The nanobody covered a mixed surface on a bacterial nucleotidyltransferase domain-containing protein: a helical face with exposed aromatic side chains, a neighbouring strand, and loops carrying several acidic residues.

Target: MREIASQCATHLAQHYDVEAVYLFGSLAGGRPIHERSDIDLAIAGLPAKRYFSALKELWSFLPPDAELDLVPLEDARPPLREIILREGNLLYERQWLSPAQD

Starting nanobody: QVQLVESGGGLVQAGGSLRLSCAASGFTSSNYHVWWYRQAPGKEREWVAAILRSGSIIWYADSVKGRFTISRDNAKNTVYLQMNSLKPEDTAVYYCNVLAGRRALNGGEYWGQGTQVTVSA

The predicted pose of the binder on its target:
Amino acid sequence: MREIASQCATHLAQHYDVEAVYLFGSLAGGRPIHERSDIDLAIAGLPAKRYFSALKELWSFLPPDAELDLVPLEDARPPLREIILREGNLLYERQWLSPAQD
Amino acid sequence: QVQLVESGGGLVQAGGSLRLSCAASGFTSSNYHVWWYRQAPGKEREWVAAILRSGSIIWYADSVKGRFTISRDNAKNTVYLQMNSLKPEDTAVYYCNVLAGRRALNGGEYWGQGTQVTVSA
Repeated sequence: MREIASQCATHLAQHYDVEAVYLFGSLAGGRPIHERSDIDLAIAGLPAKRYFSALKELWSFLPPDAELDLVPLEDARPPLREIILREGNLLYERQWLSPAQD
Repeated sequence: QVQLVESGGGLVQAGGSLRLSCAASGFTSSNYHVWWYRQAPGKEREWVAAILRSGSIIWYADSVKGRFTISRDNAKNTVYLQMNSLKPEDTAVYYCNVLAGRRALNGGEYWGQGTQVTVSA
């Protein structure tokens, strides 16, 4: 499942120009956030209007009986956002051409 | 089998209100996301509003924010779009679109047939 989570993050980075992707929940060593999710991803920088297409494309990477949840970080309630940022594994972060980050 | 039935469309004067319903049947749980789209003649389909399966994340397109309210009644497997302060530019066929969890026997993507909303000046 973690390999599939990495594939999902790569897909989002390549096709949706997102800012960051986190793995959280039970696969990241935390507790399940949503009923019956096998993979819990949080995403920053995905416009709401593109969420549906992104989610459908990620589901195509999954085995037939696996579930993936995709949480838009900007819209997550503050307690959940704090848990994701504190306990989540960063899978992708957009690199900016910033002197401080190089 | 899964069926999505939109209802509540019709003719209304500008400034009026309508409530659209998307009734879903054939699901064994409320584990599905719901989105509303609309399409006016000669235009591309436009996303309008979404409510995710948790019910805690709700989105609106900027063109409808503050005027439309999406909600869900999981006991009835029905999602509502309350449309207030309607404008002629809201005239379109409105579709509900459901993405149901992949573990469910009837998981996957479903579309309703659409319901016409016409707003006269």

All structures and binding outcomes here came from computational prediction, not experiment. Numbering runs sequentially along each chain, without an antibody scheme. Every mutation was made in the nanobody, and each mutant was compared with the reference, the best design up to that point.

The first mutant combined tryptophan 35 to tyrosine, alanine 100 to arginine and arginine 103 to histidine, and predicted binding was greatly reduced. No reliable complex emerged. In CDR3, Arg103 had formed a salt bridge with target Asp38 and hydrogen bonds to the target backbone, which a shorter, mostly neutral histidine probably could not reproduce.

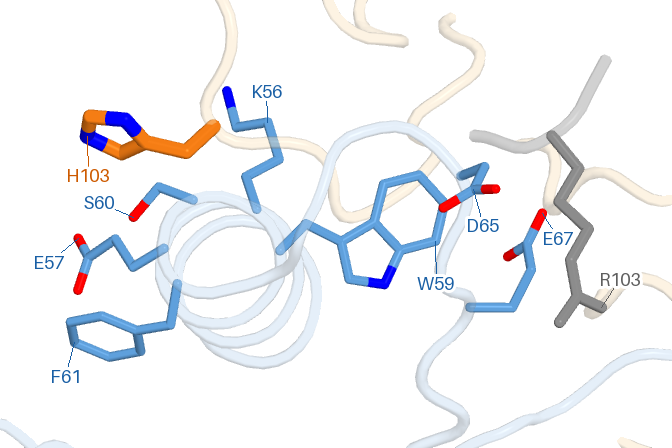
Arginine 103 to histidine, laid onto the earlier pose near target Trp59, Asp65 and Glu67, with the old side chain gray, the new one orange and the target blue. Throughout, dashed lines are the polar contacts of just the one model drawn; the description keeps to bonds found in a majority of the models.

Tryptophan 35 to tyrosine, isoleucine 57 to lysine and glutamate 109 to isoleucine gave a much poorer predicted binder, with no dependable pose. Trp35 in CDR1 had rested on target Tyr51 and Phe52, Ile57 on target Pro72, and Glu109 had paired with target Lys56. Both nonpolar packing and a charge pair were at stake.

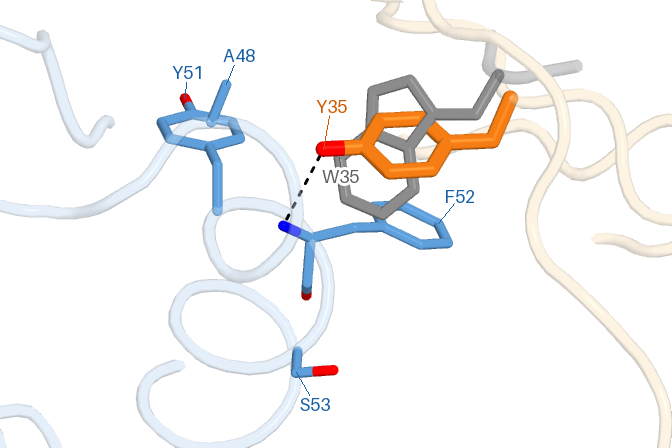
Tryptophan 35 to tyrosine, beside target Tyr51 and Phe52.

With tryptophan 35 to leucine, tryptophan 59 to isoleucine and arginine 102 to valine, computed binding went far down. The placement was uncertain, but isoleucine could not replace the hydrogen bond from the nanobody's Trp59 to target Asp75, nor valine the side-chain bonds from Arg102 to the target backbone.

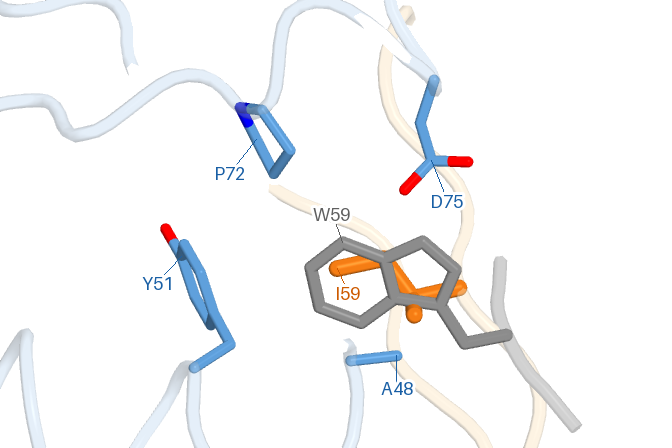
Tryptophan 59 to isoleucine, near target Ala48, Tyr51, Pro72 and Asp75.

Isoleucine 58 to threonine with leucine 105 to glycine left predicted binding essentially unchanged. Neither position held a lasting target contact before or after, which likely explains the tolerance. The reference stayed.

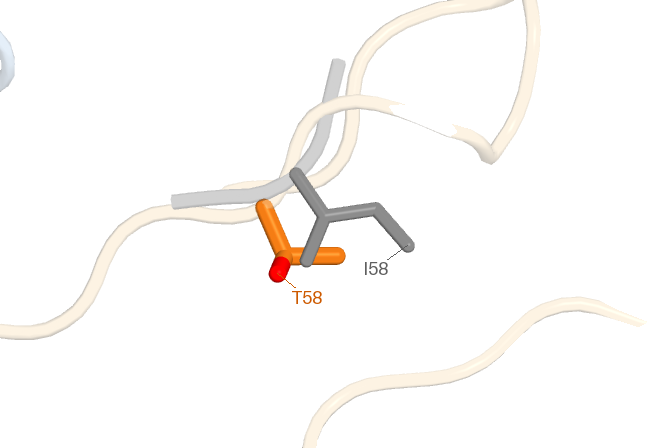
Isoleucine 58 to threonine, with no target residue close enough to draw.

Serine 56 to aspartate plus asparagine 97 to threonine outperformed the reference in silico. Ser56 in CDR2 had only grazed target Arg77, whereas aspartate lay against it and formed a salt bridge. Position 97 touched target Phe52 either way, so the charge pair was the likelier cause, though it was not isolated. Both mutations were carried forward.

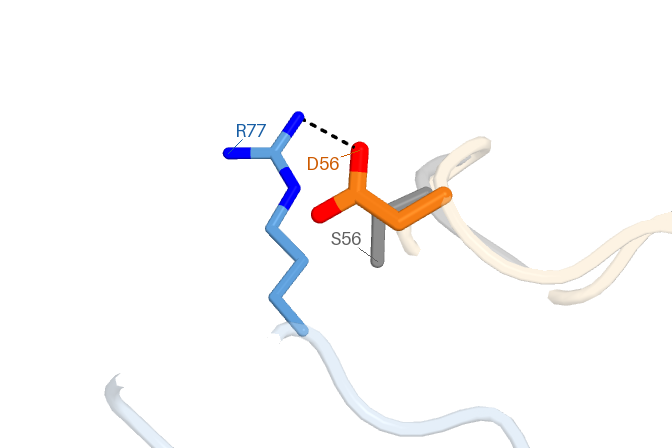
Serine 56 to aspartate, beside target Arg77.

A mutant with leucine 52 to phenylalanine, leucine 99 to arginine and arginine 102 to methionine was predicted to bind far worse. It found no convincing pose. Leu99 had sat against target Phe52, Leu55, Lys56 and Trp59, a plausibly poor place for a positive charge, and methionine lacked the hydrogen-bond donors of arginine.

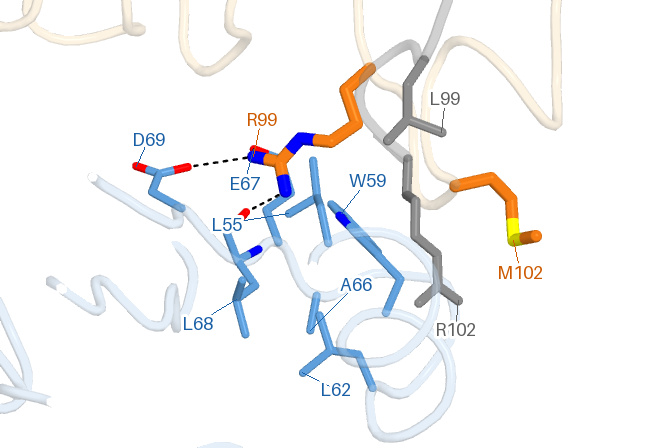
Arginine 102 to methionine and leucine 99 to arginine, near target Leu55, Trp59, Leu62 and Glu67.

After valine 34 to alanine, arginine 53 to lysine and threonine 97 back to asparagine, predicted binding was improved. Lys53 kept the salt bridge to target Asp69 but gave up the one to Glu67, position 34 stayed off the interface, and the nanobody's Leu52 gained contact with target Pro72. These contacts did not clearly explain the gain. This became the reference.

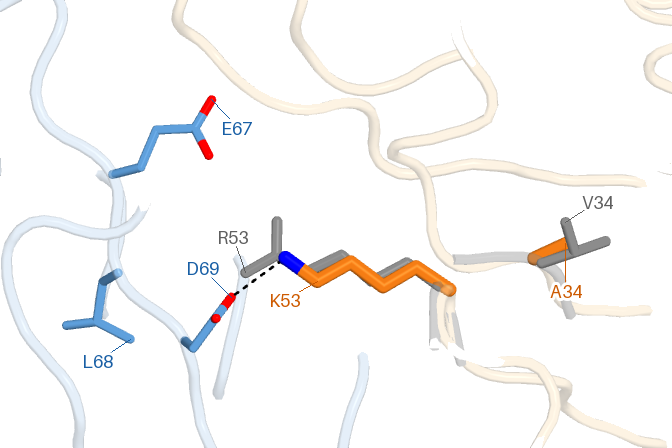
Arginine 53 to lysine and valine 34 to alanine, with target Glu67 and Asp69.

Leucine 99 to isoleucine, glycine 101 to serine and arginine 103 to lysine together underperformed in silico. Ile99 still covered the target helix, and Ser101 added a hydrogen bond to target Glu67. Lys103 kept the Asp38 salt bridge but lost the hydrogen bonds to the backbone of target Arg36, Asp65 and Glu67, suggesting that charge alone was not enough there.

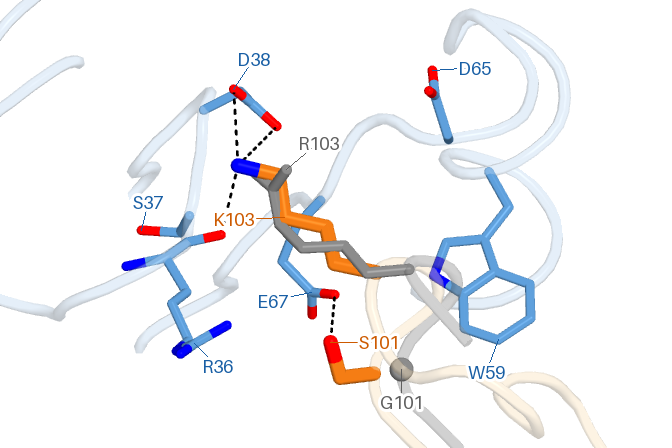
Arginine 103 to lysine and glycine 101 to serine, near target Arg36, Asp38, Asp65 and Glu67.

Next came asparagine 31 to glycine, leucine 99 to alanine and arginine 102 to glycine, and computed binding went down sharply. Ala99 no longer reached target Leu55, and Gly102 merely brushed the surface where arginine had packed against target Trp59 and Leu62. The nanobody shifted, and Arg103 lost its salt bridge to target Asp38.

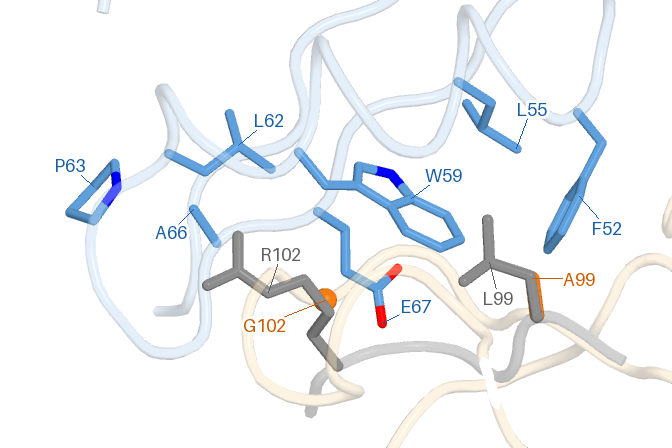
Arginine 102 to glycine and leucine 99 to alanine, near target Leu55, Trp59 and Leu62.

For tryptophan 35 to valine, alanine 50 to isoleucine and tryptophan 59 to asparagine, predicted binding was greatly improved. Val35 retained contact with target Phe52, while Ile50 and the unchanged His33 newly packed against both target Tyr51 and Phe52. Asn59 preserved the hydrogen bond to target Asp75. Removing two bulky rings may have let the surfaces fit more closely, with isoleucine filling the vacated space. All three mutations entered the reference.

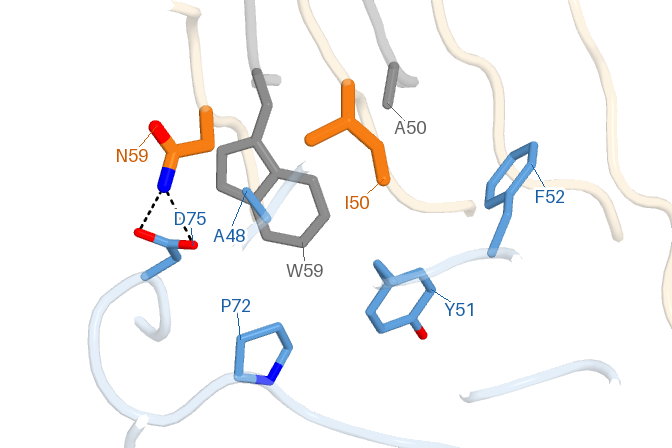
Tryptophan 59 to asparagine and alanine 50 to isoleucine, against target Ala48, Tyr51, Phe52 and Asp75.

Asparagine 59 to glutamine, leucine 99 to phenylalanine and glycine 101 to leucine made a far poorer predicted binder. Gln59 lost the hydrogen bond to target Asp75, Phe99 kept leucine's partners, and Leu101 added packing. Elsewhere, new hydrogen bonds appeared, but the salt bridges to target Asp69 and Arg77 broke, perhaps because the added bulk displaced CDR2.

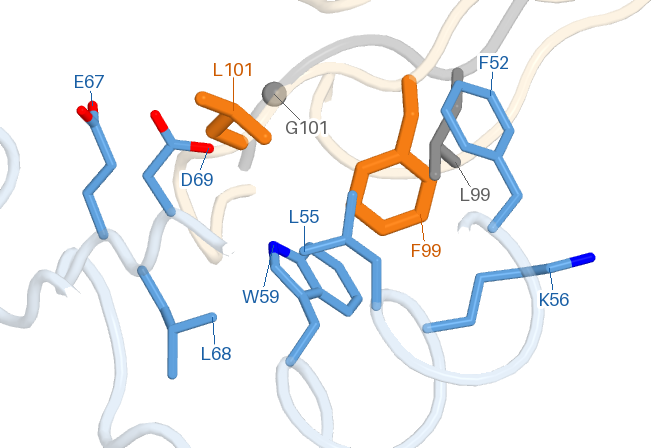
Leucine 99 to phenylalanine and glycine 101 to leucine, near target Phe52, Leu55, Trp59 and Glu67.

Isoleucine 58 to valine with asparagine 59 to histidine was predicted to bind worse. His59 kept asparagine's contacts, including the bond to target Asp75. However, Asp56 and Ile57 lost their packing on target Arg77 and Pro72 respectively, hinting at a less snug CDR2.

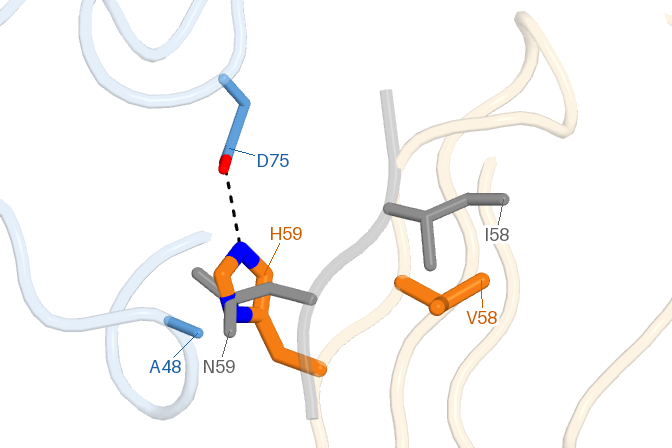
Asparagine 59 to histidine and isoleucine 58 to valine, beside target Ala48 and Asp75.

Combining valine 35 to phenylalanine, arginine 102 to isoleucine and arginine 103 to lysine greatly reduced predicted binding. No trustworthy complex was obtained. Both arginines had hydrogen-bonded to the backbone of the target loop preceding Glu67, and a ring at 35 may also have crowded Ile50.

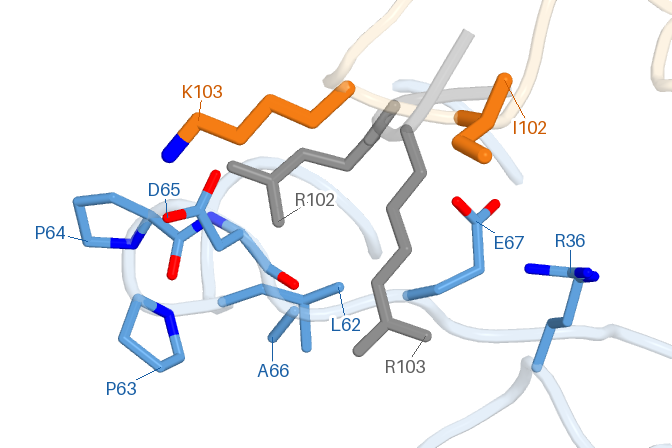
Arginine 103 to lysine and arginine 102 to isoleucine, laid onto the earlier pose near target Pro63, Asp65 and Glu67.

The mutant carrying leucine 99 to arginine, arginine 102 to leucine and arginine 103 to isoleucine underperformed heavily in silico. Its pose was unresolved. It put charge at a largely nonpolar contact and hydrocarbon where hydrogen-bond donors had been, probably a mismatch on both sides.

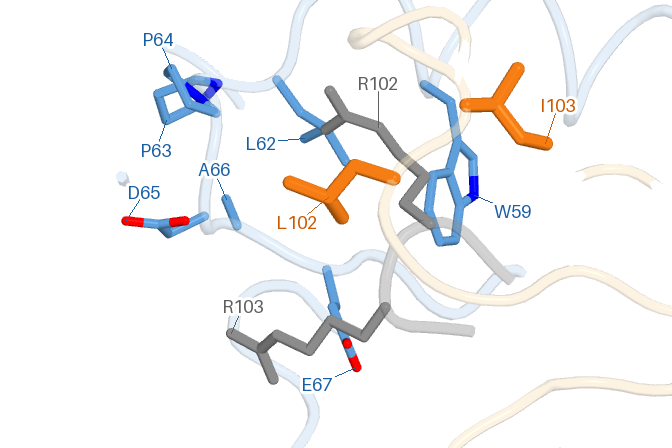
Arginine 102 to leucine and arginine 103 to isoleucine, near target Trp59, Leu62, Asp65 and Glu67.

With isoleucine 57 to leucine and asparagine 97 to aspartate, computed binding dropped steeply. Ile57 had lain against target Pro72, Asp75 and Ala76, and Asn97 against target Phe52. The nanobody moved, and neither replacement kept a stable contact. A negative charge beside an aromatic ring, or the altered branching at 57, could have been responsible.

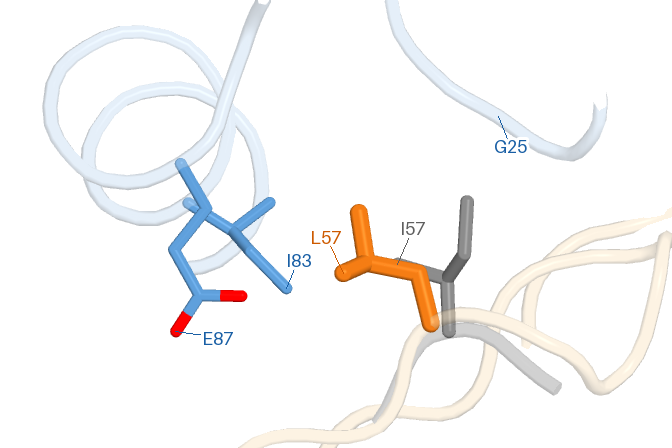
Isoleucine 57 to leucine, with the old binder laid onto the new pose near target Gly25, Ile83 and Glu87.

Leucine 52 to tryptophan plus leucine 99 to phenylalanine was predicted to bind much worse. Trp52 added packing and a backbone hydrogen bond at target Leu70, but Phe99 lost target Leu55 and Trp59, and His33 came off target Tyr51. The larger rings seemed to disturb the fit.

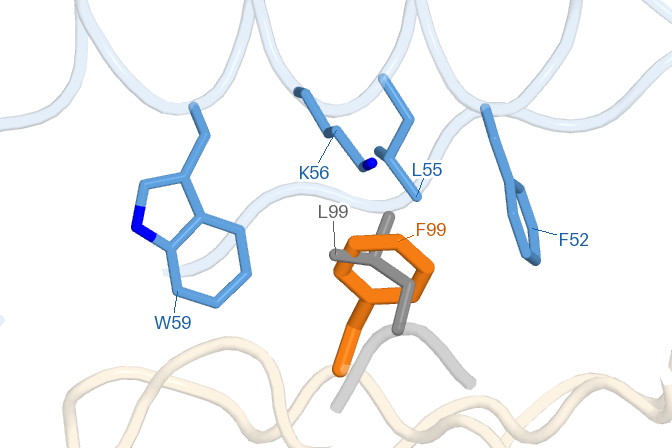
Leucine 99 to phenylalanine, near target Phe52, Leu55, Lys56 and Trp59.

Predicted binding was far lower with isoleucine 50 to proline, leucine 52 to glutamate and aspartate 56 to serine, and no credible pose formed. Ile50 and Leu52 had covered target Tyr51, and Asp56 had paired with target Arg77. Proline may have distorted the strand, while glutamate brought charge to a nonpolar patch.

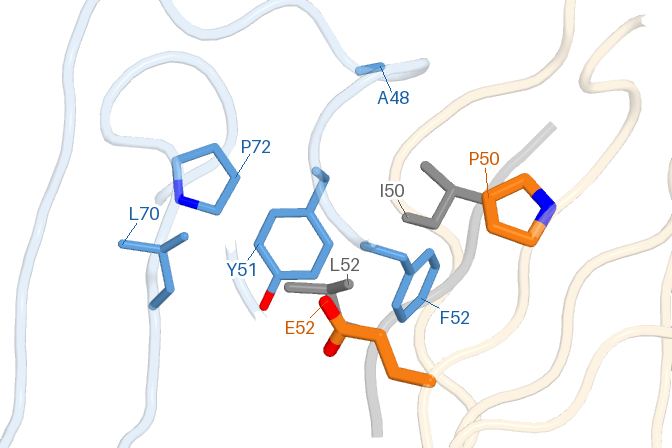
Isoleucine 50 to proline and leucine 52 to glutamate, near target Tyr51, Phe52 and Pro72.

Glycine 101 to glutamate, arginine 103 to alanine and glutamate 109 to alanine sent computed binding far down. Glu101 sat close to the like-charged target Glu67, and the alanines removed the salt bridges to target Asp38 and Lys56. Repulsion and lost charge pairing probably added up.

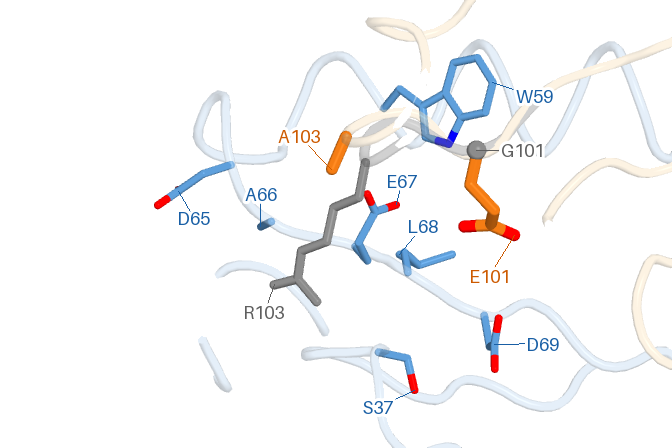
Arginine 103 to alanine and glycine 101 to glutamate, near target Asp65, Glu67 and Asp69.

The best design overall was therefore the reference that introduced Val35, Ile50 and Asn59 on top of Ala34, Lys53 and Asp56. It was predicted to bind far better than the start, with a confidently modelled interface.

Final nanobody: QVQLVESGGGLVQAGGSLRLSCAASGFTSSNYHAVWYRQAPGKEREWVAIILKSGDIINYADSVKGRFTISRDNAKNTVYLQMNSLKPEDTAVYYCNVLAGRRALNGGEYWGQGTQVTVSA

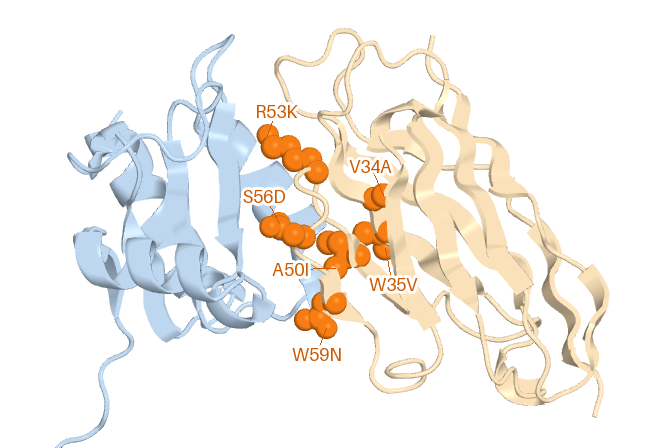
The final complex, with the target pale blue, the nanobody pale orange and side chains that differ from the start as orange spheres.

Since mutations always came in groups, the preferences at single positions remain inferences. Over the nonpolar surface formed by target Tyr51, Phe52, Leu55, Trp59 and Pro72, the predictions favored moderately sized aliphatic side chains: Val35, Ile50, Leu52, Ile57 and Leu99, supported by His33, framework Trp47 and a neutral residue at 97. Around that patch they favored Lys53 for target Asp69, Asp56 for target Arg77, Glu109 for target Lys56, and a compact hydrogen-bonding Asn59 for target Asp75. In CDR3 they favored arginine at both 102 and 103, whose side chains could bond to the target's loop backbone, with Arg103 also pairing with Asp38. They argued against replacing either arginine, putting rings or charges at 52 or 99, and placing an acid at 97 or at 101 beside target Glu67.